Biochemist: An arginine on a helix of L-rhamnose mutarotase from Mannheimia succiniciproducens faces all three heavy-chain loops of this antibody Fv.

The target is: MIRKGFVMQVNPDCHAEYKKRHDEIFPELVEELKSHGAHHYSIFLDKQRNLLFGYVEIENEQRWNDVAKTAACRKWWAFMRDVMPSNPDNSPVSQELEQVFYLD

The starting Fv is: VH: QVQLVQSGAEVKKPGASVKVSCKASGYTFTDHIINWVRQAPRQGLEWMGMIGRFGSVTRYAQKFKDRVTMTRDTSTSTVYMELSSLRSEDTAVYYCARDDREKIPGNALAYWGQGTLVTVSS VL: DIVMTQTPLSLSVTPGQPASISCRSSESIEDIQGRSLLYWYLHKPGQPPQLLIYLASNRLSGVPDRFSGSGSGTDFTLKISRVEAEDVGVYYCMQSLQGRATFGGGTKVEIK

This is the structural model for those sequences.
Amino acid sequence: MIRKGFVMQVNPDCHAEYKKRHDEIFPELVEELKSHGAHHYSIFLDKQRNLLFGYVEIENEQRWNDVAKTAACRKWWAFMRDVMPSNPDNSPVSQELEQVFYLD
Amino acid sequence: QVQLVQSGAEVKKPGASVKVSCKASGYTFTDHIINWVRQAPRQGLEWMGMIGRFGSVTRYAQKFKDRVTMTRDTSTSTVYMELSSLRSEDTAVYYCARDDREKIPGNALAYWGQGTLVTVSS
Amino acid sequence: DIVMTQTPLSLSVTPGQPASISCRSSESIEDIQGRSLLYWYLHKPGQPPQLLIYLASNRLSGVPDRFSGSGSGTDFTLKISRVEAEDVGVYYCMQSLQGRATFGGGTKVEIK
Repeated sequence: MIRKGFVMQVNPDCHAEYKKRHDEIFPELVEELKSHGAHHYSIFLDKQRNLLFGYVEIENEQRWNDVAKTAACRKWWAFMRDVMPSNPDNSPVSQELEQVFYLD
Repeated sequence: QVQLVQSGAEVKKPGASVKVSCKASGYTFTDHIINWVRQAPRQGLEWMGMIGRFGSVTRYAQKFKDRVTMTRDTSTSTVYMELSSLRSEDTAVYYCARDDREKIPGNALAYWGQGTLVTVSS
Repeated sequence: DIVMTQTPLSLSVTPGQPASISCRSSESIEDIQGRSLLYWYLHKPGQPPQLLIYLASNRLSGVPDRFSGSGSGTDFTLKISRVEAEDVGVYYCMQSLQGRATFGGGTKVEIK
């Protein structure tokens, strides 16, 4: 398992809508994430700073990167871009984080 | 070709409301947010707010948050901006504007309507 | 809301001479990738505003190369290397951090 940490942003007035959309996450996206080897995917909100901290465990880097090519992921990104800063391809503006500690 | 065609000029009395329309064509209406910007006579540009692609997300500038409502109607490809409790200083040209996010990163205002003059006078 | 302050309020420029417009934000307008969400517009009478520069320094296709943007964080500059008659109008900076836009007060550029 490879452990990934990353940070994204949410628009200040969109905290509740962000959560609501994830509570109603597209079933086809869940299928793509699981079939591409993603596990224990959590996103945490810092309300004061409008930051989203993601954590996911992945089986393989290439399969993880291939999620971005799926129709389900592209549809999800297009849906979410109203509530968060996004790139021209609708992917969230994000920054990968360096793991500095791990305890099994 | 992307076009934003706004409703015609309006004259209102103080205390009234105005609802300006912005009809979109030349693109898939639900693919883009719409912003509203105004310019009072001899004043600068002033962002009023935006409405998200599906209408469930709105964001208003602090100055207008208690008086502005933005809505959209997918069946007519039209966005509306309603400003209530009008004052003389609300006399301005009101613009709707759309991003060009496939080519320009961020929320740049790339396509603009022709503007709608709203005059508030007693 | 993030306040954008432009200076000067107006410029009178001899044709062919340079012009420089300053824009300062009340707080950093960088996203988490370090990009400054800063845009420059030209507003000519009788026309809607026209986008010139995106992300502080990127010239939009079709905008003459005499226009250049620079700066990061809170301090930004638009330069016109040789002002031409068609460049007359009011220039605005705009930030769009967190999906909330604010404009600077504008800088009127005239030919003398």

How do they meet?

Structural biologist: That arginine, Arg81, lies near H:Asp31, H:Arg53 and H:Arg101, while L:Ile32 and L:Gln33 rest on the target's strands. H: and L: mark the heavy and light chains, each numbered sequentially; target residues have no prefix. All structures and binding effects here are computed predictions rather than experimental measurements.

Biochemist: What comes of H:F54Y in CDR-H2 with H:E102S in CDR-H3?

Structural biologist: The design scores below the start. H:Phe54 originally grazes Asp82, and H:Glu102 grazes Pro88. The variant cannot be placed reliably, and those faint contacts don't explain the decline.

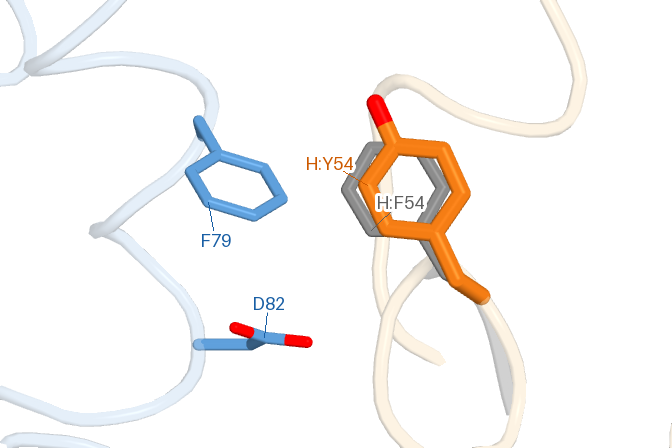
H:F54Y is shown near Phe79 and Asp82, with the old side chain gray, the new one orange and target residues blue. In every panel, a dashed line is a polar contact in that particular model; the text goes by what most predictions agree on, which may be fewer bonds.

Biochemist: And H:E102S with L:R35N in CDR-L1?

Structural biologist: That is a poorer predicted binder, with an uncertain pose. In the start, L:Arg35 only skims Asn87 and Val93. Both designs so far share H:Ser102, which casts suspicion on it without isolating it.

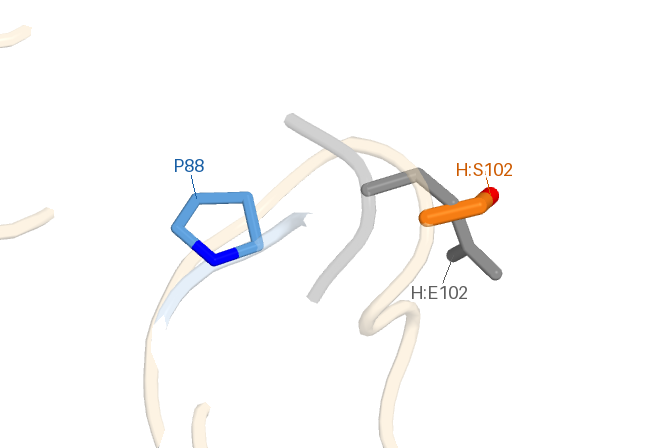
H:E102S is shown beside target Pro88.

Biochemist: What about H:V57Y in CDR-H2 with L:I32E in CDR-L1?

Structural biologist: The pair is predicted to be severely damaging. H:Val57 makes only glancing contacts, but L:Ile32 nestles against Val7, Met8, Gln9, Val93 and Ser94. Burying a carboxylate on that partly nonpolar surface is probably costly, though no dependable pose emerges and the tyrosine may contribute.

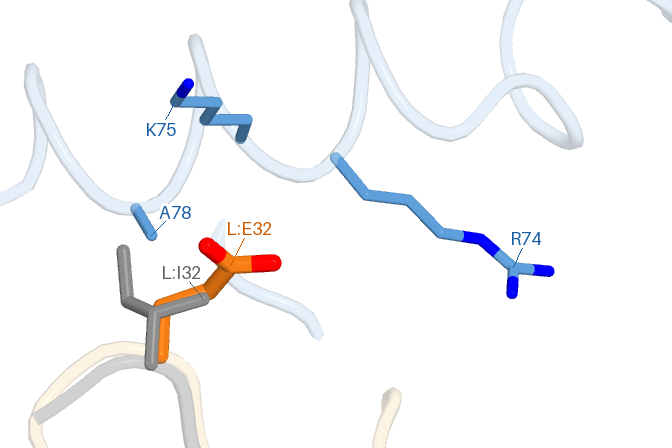
L:I32E is shown with target Arg74, Lys75 and Ala78, the old binder laid onto the new pose.

Biochemist: How does H:S56D in CDR-H2 fare with L:R35N?

Structural biologist: It is predicted to be neutral, so the start remains the current lead. Where serine brushes Arg21, aspartate forms a salt bridge, but it also approaches Glu17 and Asp82, whose repulsion may cancel the benefit. L:Asn35 makes no lasting contact.

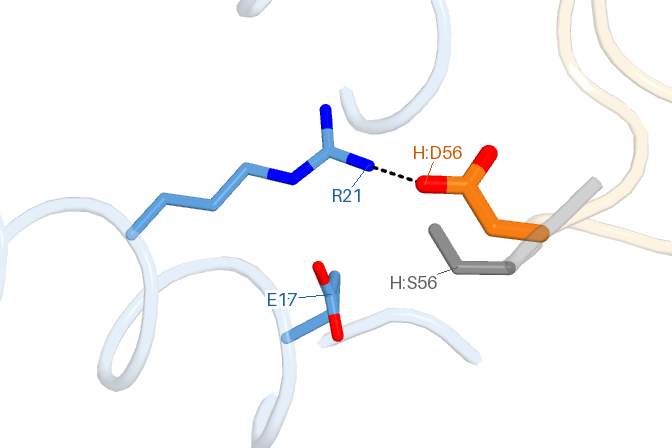
H:S56D is shown with target Glu17 and Arg21.

Biochemist: Suppose CDR-L1 takes L:I32Q and L:Q33H.

Structural biologist: By the model, it is far less likely to bind. Besides the isoleucine's packing, this puts at risk L:Gln33's contact with Val93 and its hydrogen bond to the Ser94 backbone. The new pose is unreliable, but a polar side chain at L:32 again looks suspect.

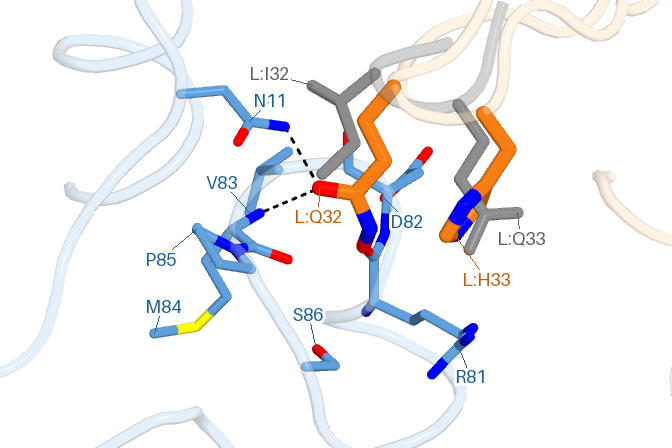
L:I32Q and L:Q33H are shown with target Asn11 and Arg81 through Ser86, the old binder laid onto the new pose.

Biochemist: What of H:R101N in CDR-H3 with L:R100L in CDR-L3?

Structural biologist: They are predicted to be deleterious. H:Arg101 hydrogen-bonds to Asn90 and the Asn87 backbone, despite lying against the like charge of Arg81; L:Arg100 just reaches Asp13. Without a trustworthy new pose, the cause stays unclear.

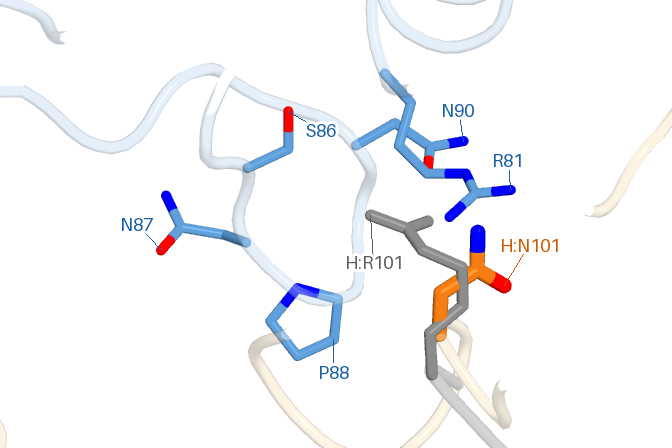
H:R101N is shown among target Arg81, Ser86, Asn87, Pro88 and Asn90.

Biochemist: And H:R101N paired with H:V57I?

Structural biologist: That scores about level with the current lead and isn't kept. H:Asn101 loses the arginine's hydrogen bonds but also its charge conflict. H:Ile57 settles against Cys14, Glu17 and Asp82, which valine only grazes, so gains and losses may balance.

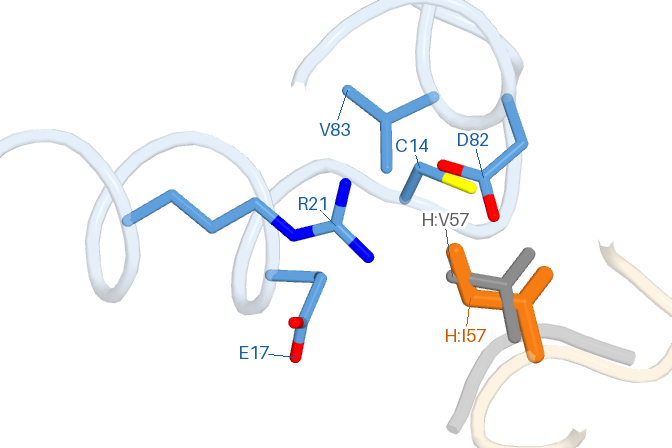
H:V57I is shown with target Cys14, Glu17, Arg21, Asp82 and Val83.

Biochemist: What do H:R101H and H:A110G do in CDR-H3?

Structural biologist: They are predicted to be beneficial, and this design becomes the current lead. Histidine keeps the hydrogen bonds to Asn90 and the Asn87 backbone, adds one to Arg81, and fits against Arg81, Ser86 and Pro88. H:Asp99 also gains a salt bridge to Arg81. A compact, mostly neutral ring plausibly suits that neighbour better than another positive charge. Neither residue at H:110 steadily touches the target, though glycine could affect the loop's shape.

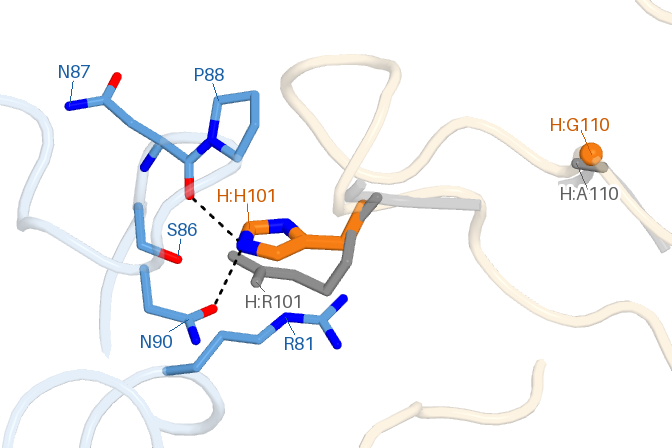
H:R101H and H:A110G are shown with target Arg81, Ser86, Asn87, Pro88 and Asn90.

Biochemist: How about H:H32Y in CDR-H1 with H:E102P?

Structural biologist: It scores far below the current lead. The original residues merely brush Arg81 and Pro88, respectively, and the variant has no convincing placement. Proline might distort the backbone beside H:His101, but the contacts don't establish that.

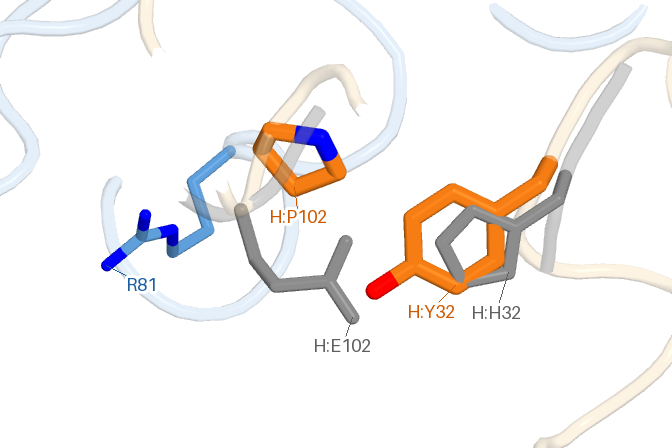
H:E102P and H:H32Y are shown with target Arg81, the old binder laid onto the new pose.

Biochemist: And H:G52Y with H:R59Q, both in CDR-H2?

Structural biologist: The result is a poorer predicted binder. Tyrosine adds a hydrogen bond to Asn11 and closer contact with Asp82. However, glutamine gives up the current lead's H:Arg59 packing against Asn11 and Asp13, along with its salt bridge to Asp13, and H:His101 loses its hydrogen bond to Arg81. Those losses may outweigh the additions.

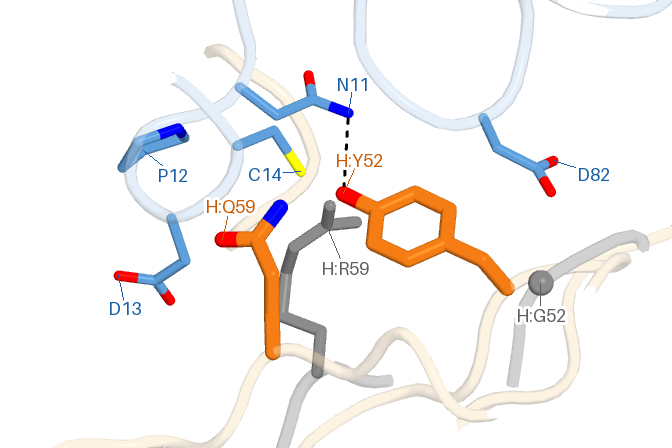
H:R59Q and H:G52Y are shown with target Asn11, Pro12, Asp13, Cys14 and Asp82.

Biochemist: What happens with L:L97F and L:Q98L in CDR-L3?

Structural biologist: The pair is predicted to be advantageous, and both substitutions carry forward. Glutamine at L:98 rests only on Pro12, whereas leucine spans Gln9, Pro12 and Pro85. Proline rings offer nonpolar surface that should suit leucine. L:Phe97 comes just within reach of Gln9.

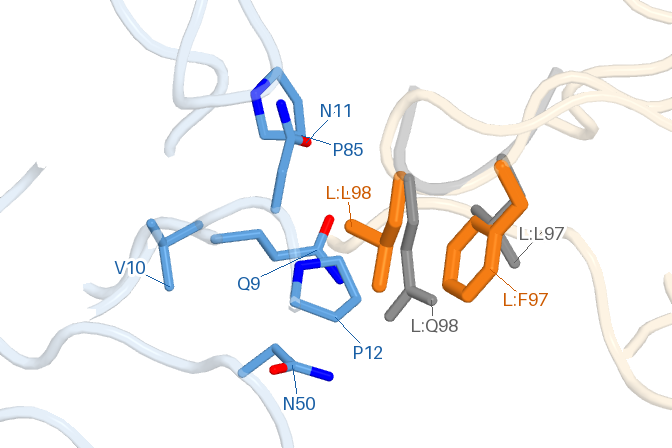
L:Q98L and L:L97F are shown with target Gln9 through Pro12, Asn50 and Pro85.

Biochemist: What about H:I33R in CDR-H1 with H:E102K?

Structural biologist: They are predicted to be neutral, leaving the current lead in place. Isoleucine scarcely meets Arg81 and Asp82; arginine presses against both and forms a salt bridge with Asp82. Repulsion from Arg81 may offset that attraction. H:Lys102, like glutamate, only skims Pro88.

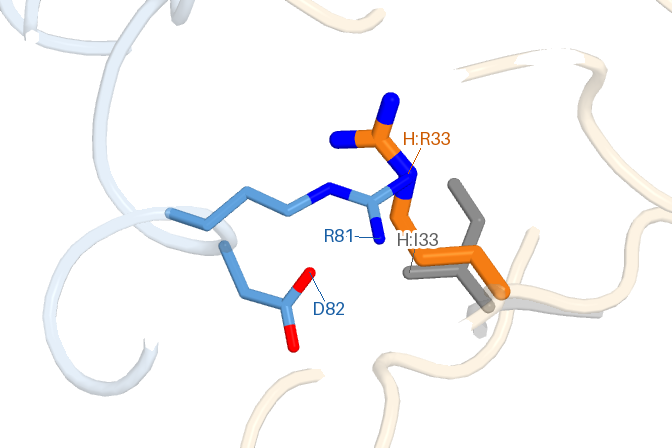
H:I33R is shown beside target Arg81 and Asp82.

Biochemist: And H:H32Y with H:E102K?

Structural biologist: This design scores about the same and isn't adopted. Both positions stay marginal, near Arg81 and Pro88 respectively. Since tyrosine is tolerated here, proline becomes the likelier cause of the earlier large drop.

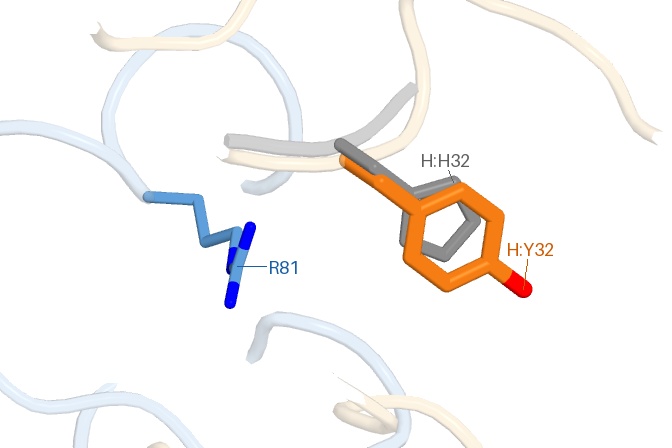
H:H32Y is shown beside target Arg81.

Biochemist: What follows from L:R35N with the reversion L:L98Q?

Structural biologist: The model makes it less likely to bind. Glutamine retains Pro12 but lets go of Gln9 and Pro85, while L:Asn35 has no stable partner. L:R35N appears earlier in a neutral design, so I suspect the missing leucine.

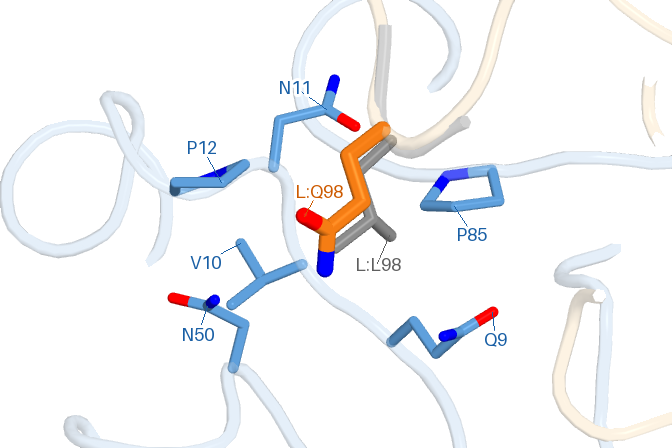
L:L98Q is shown with target Gln9 through Pro12, Asn50 and Pro85.

Biochemist: How does H:I33M do with H:R53K in CDR-H2?

Structural biologist: It is a better predicted binder and becomes the current lead. Methionine lies against Arg81 and Asp82, which isoleucine hardly reaches, without bringing a charge. Lysine preserves the hydrogen bond to the Ala78 backbone and the one from its own backbone to Asp82, but sheds the like-charge contact that H:Arg53 makes with Arg81 in the preceding lead. Either substitution could drive the gain, which comes despite a lost backbone hydrogen bond between H:Asp31 and Arg81.

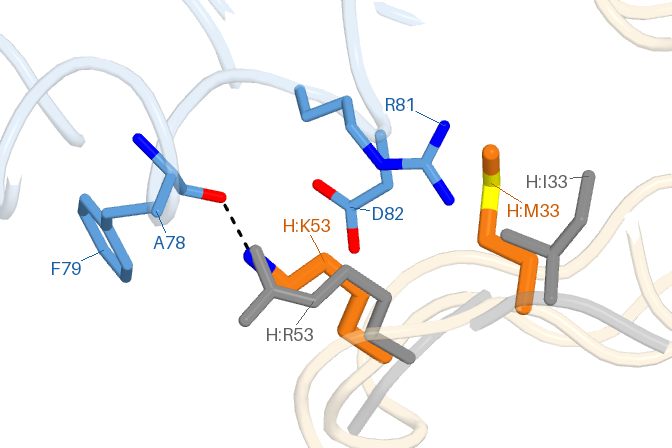
H:R53K and H:I33M are shown with target Ala78, Phe79, Arg81 and Asp82.

Biochemist: What about H:H101N with L:R35N?

Structural biologist: That is predicted to be deleterious. H:Asn101 still hydrogen-bonds to Arg81 but loses histidine's contacts with Ser86, Asn87, Pro88 and Asn90, and the H:Asp99 salt bridge disappears. L:Asn35 again holds nothing steadily. The smaller amide at H:101 seems unable to bridge the target's helix and loop.

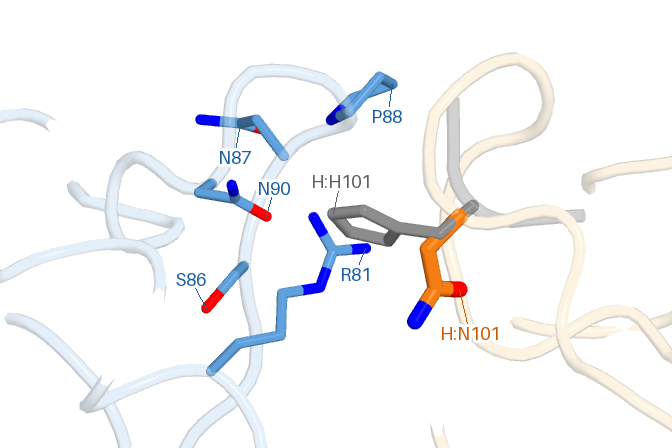
H:H101N is shown among target Arg81, Ser86, Asn87, Pro88 and Asn90.

Biochemist: And H:K53H with H:H101S?

Structural biologist: It scores slightly below the current lead. Serine only grazes Arg81 and Pro88, and the H:Asp99 salt bridge goes again. H:His53 keeps the Ala78 hydrogen bond, loses the backbone bond to Asp82 and adds packing against Phe79. That packing, with the restored H:Asp31 bond, may soften the loss.

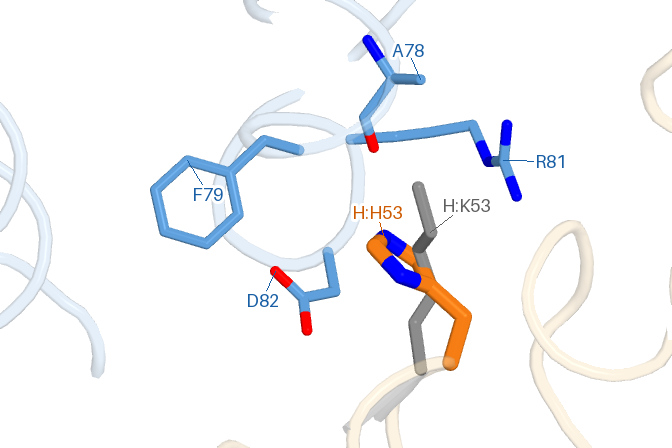
H:K53H is shown with target Ala78, Phe79, Arg81 and Asp82.

Biochemist: What do H:S56Y and L:F97R give?

Structural biologist: A far poorer predicted binder. Like their predecessors, tyrosine only brushes Arg21 and arginine only brushes Gln9. H:Lys53 loses its backbone hydrogen bond to Asp82, but other contacts appear, so the interface doesn't explain a drop this large.

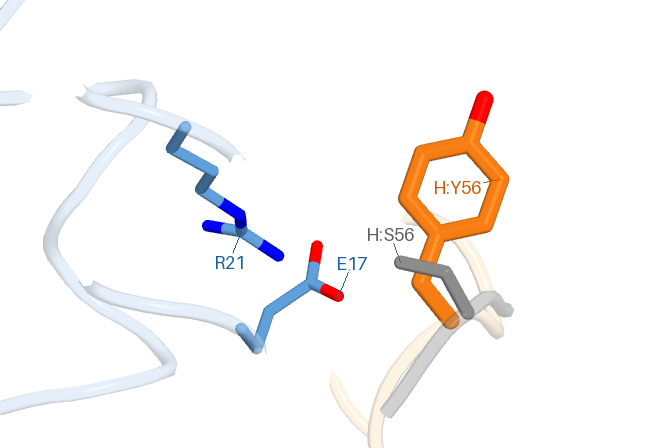
H:S56Y is shown with target Glu17 and Arg21.

Biochemist: Which design is best overall?

Structural biologist: The one carrying H:I33M, H:R53K, H:R101H, H:A110G, L:L97F and L:Q98L. It scores far above the start, and its interface is predicted with confidence.

Its sequence is: VH: QVQLVQSGAEVKKPGASVKVSCKASGYTFTDHMINWVRQAPRQGLEWMGMIGKFGSVTRYAQKFKDRVTMTRDTSTSTVYMELSSLRSEDTAVYYCARDDHEKIPGNALGYWGQGTLVTVSS VL: DIVMTQTPLSLSVTPGQPASISCRSSESIEDIQGRSLLYWYLHKPGQPPQLLIYLASNRLSGVPDRFSGSGSGTDFTLKISRVEAEDVGVYYCMQSFLGRATFGGGTKVEIK

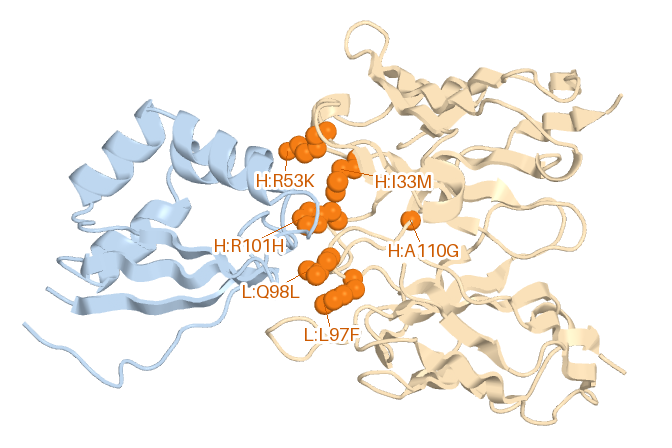
The whole final complex is shown with the target pale blue, the binder pale orange and side chains that differ from the start as orange spheres.

Biochemist: So what does this target want from a binder?

Structural biologist: Substitutions come in pairs here, so individual preferences are inferences. Around Arg81 and Asp82, the predictions favor close packing with little charge conflict: histidine at H:101 reaching the loop from Ser86 to Asn90, aspartate at H:99 pairing with Arg81, methionine at H:33 and lysine at H:53. They also favor keeping H:Phe54 against Phe79 and H:Arg59 paired with Asp13.

On the light chain, they favor nonpolar side chains, isoleucine at L:32 on the strands and leucine at L:98 against Pro12 and Pro85, with L:Gln33 holding the Ser94 backbone. They argue against polar replacements at L:32 or L:98, shrinking H:His101, proline at H:102, and combining H:Tyr56 with L:Arg97. A new salt bridge brings no predicted gain in the designs where its side chain also meets a like charge.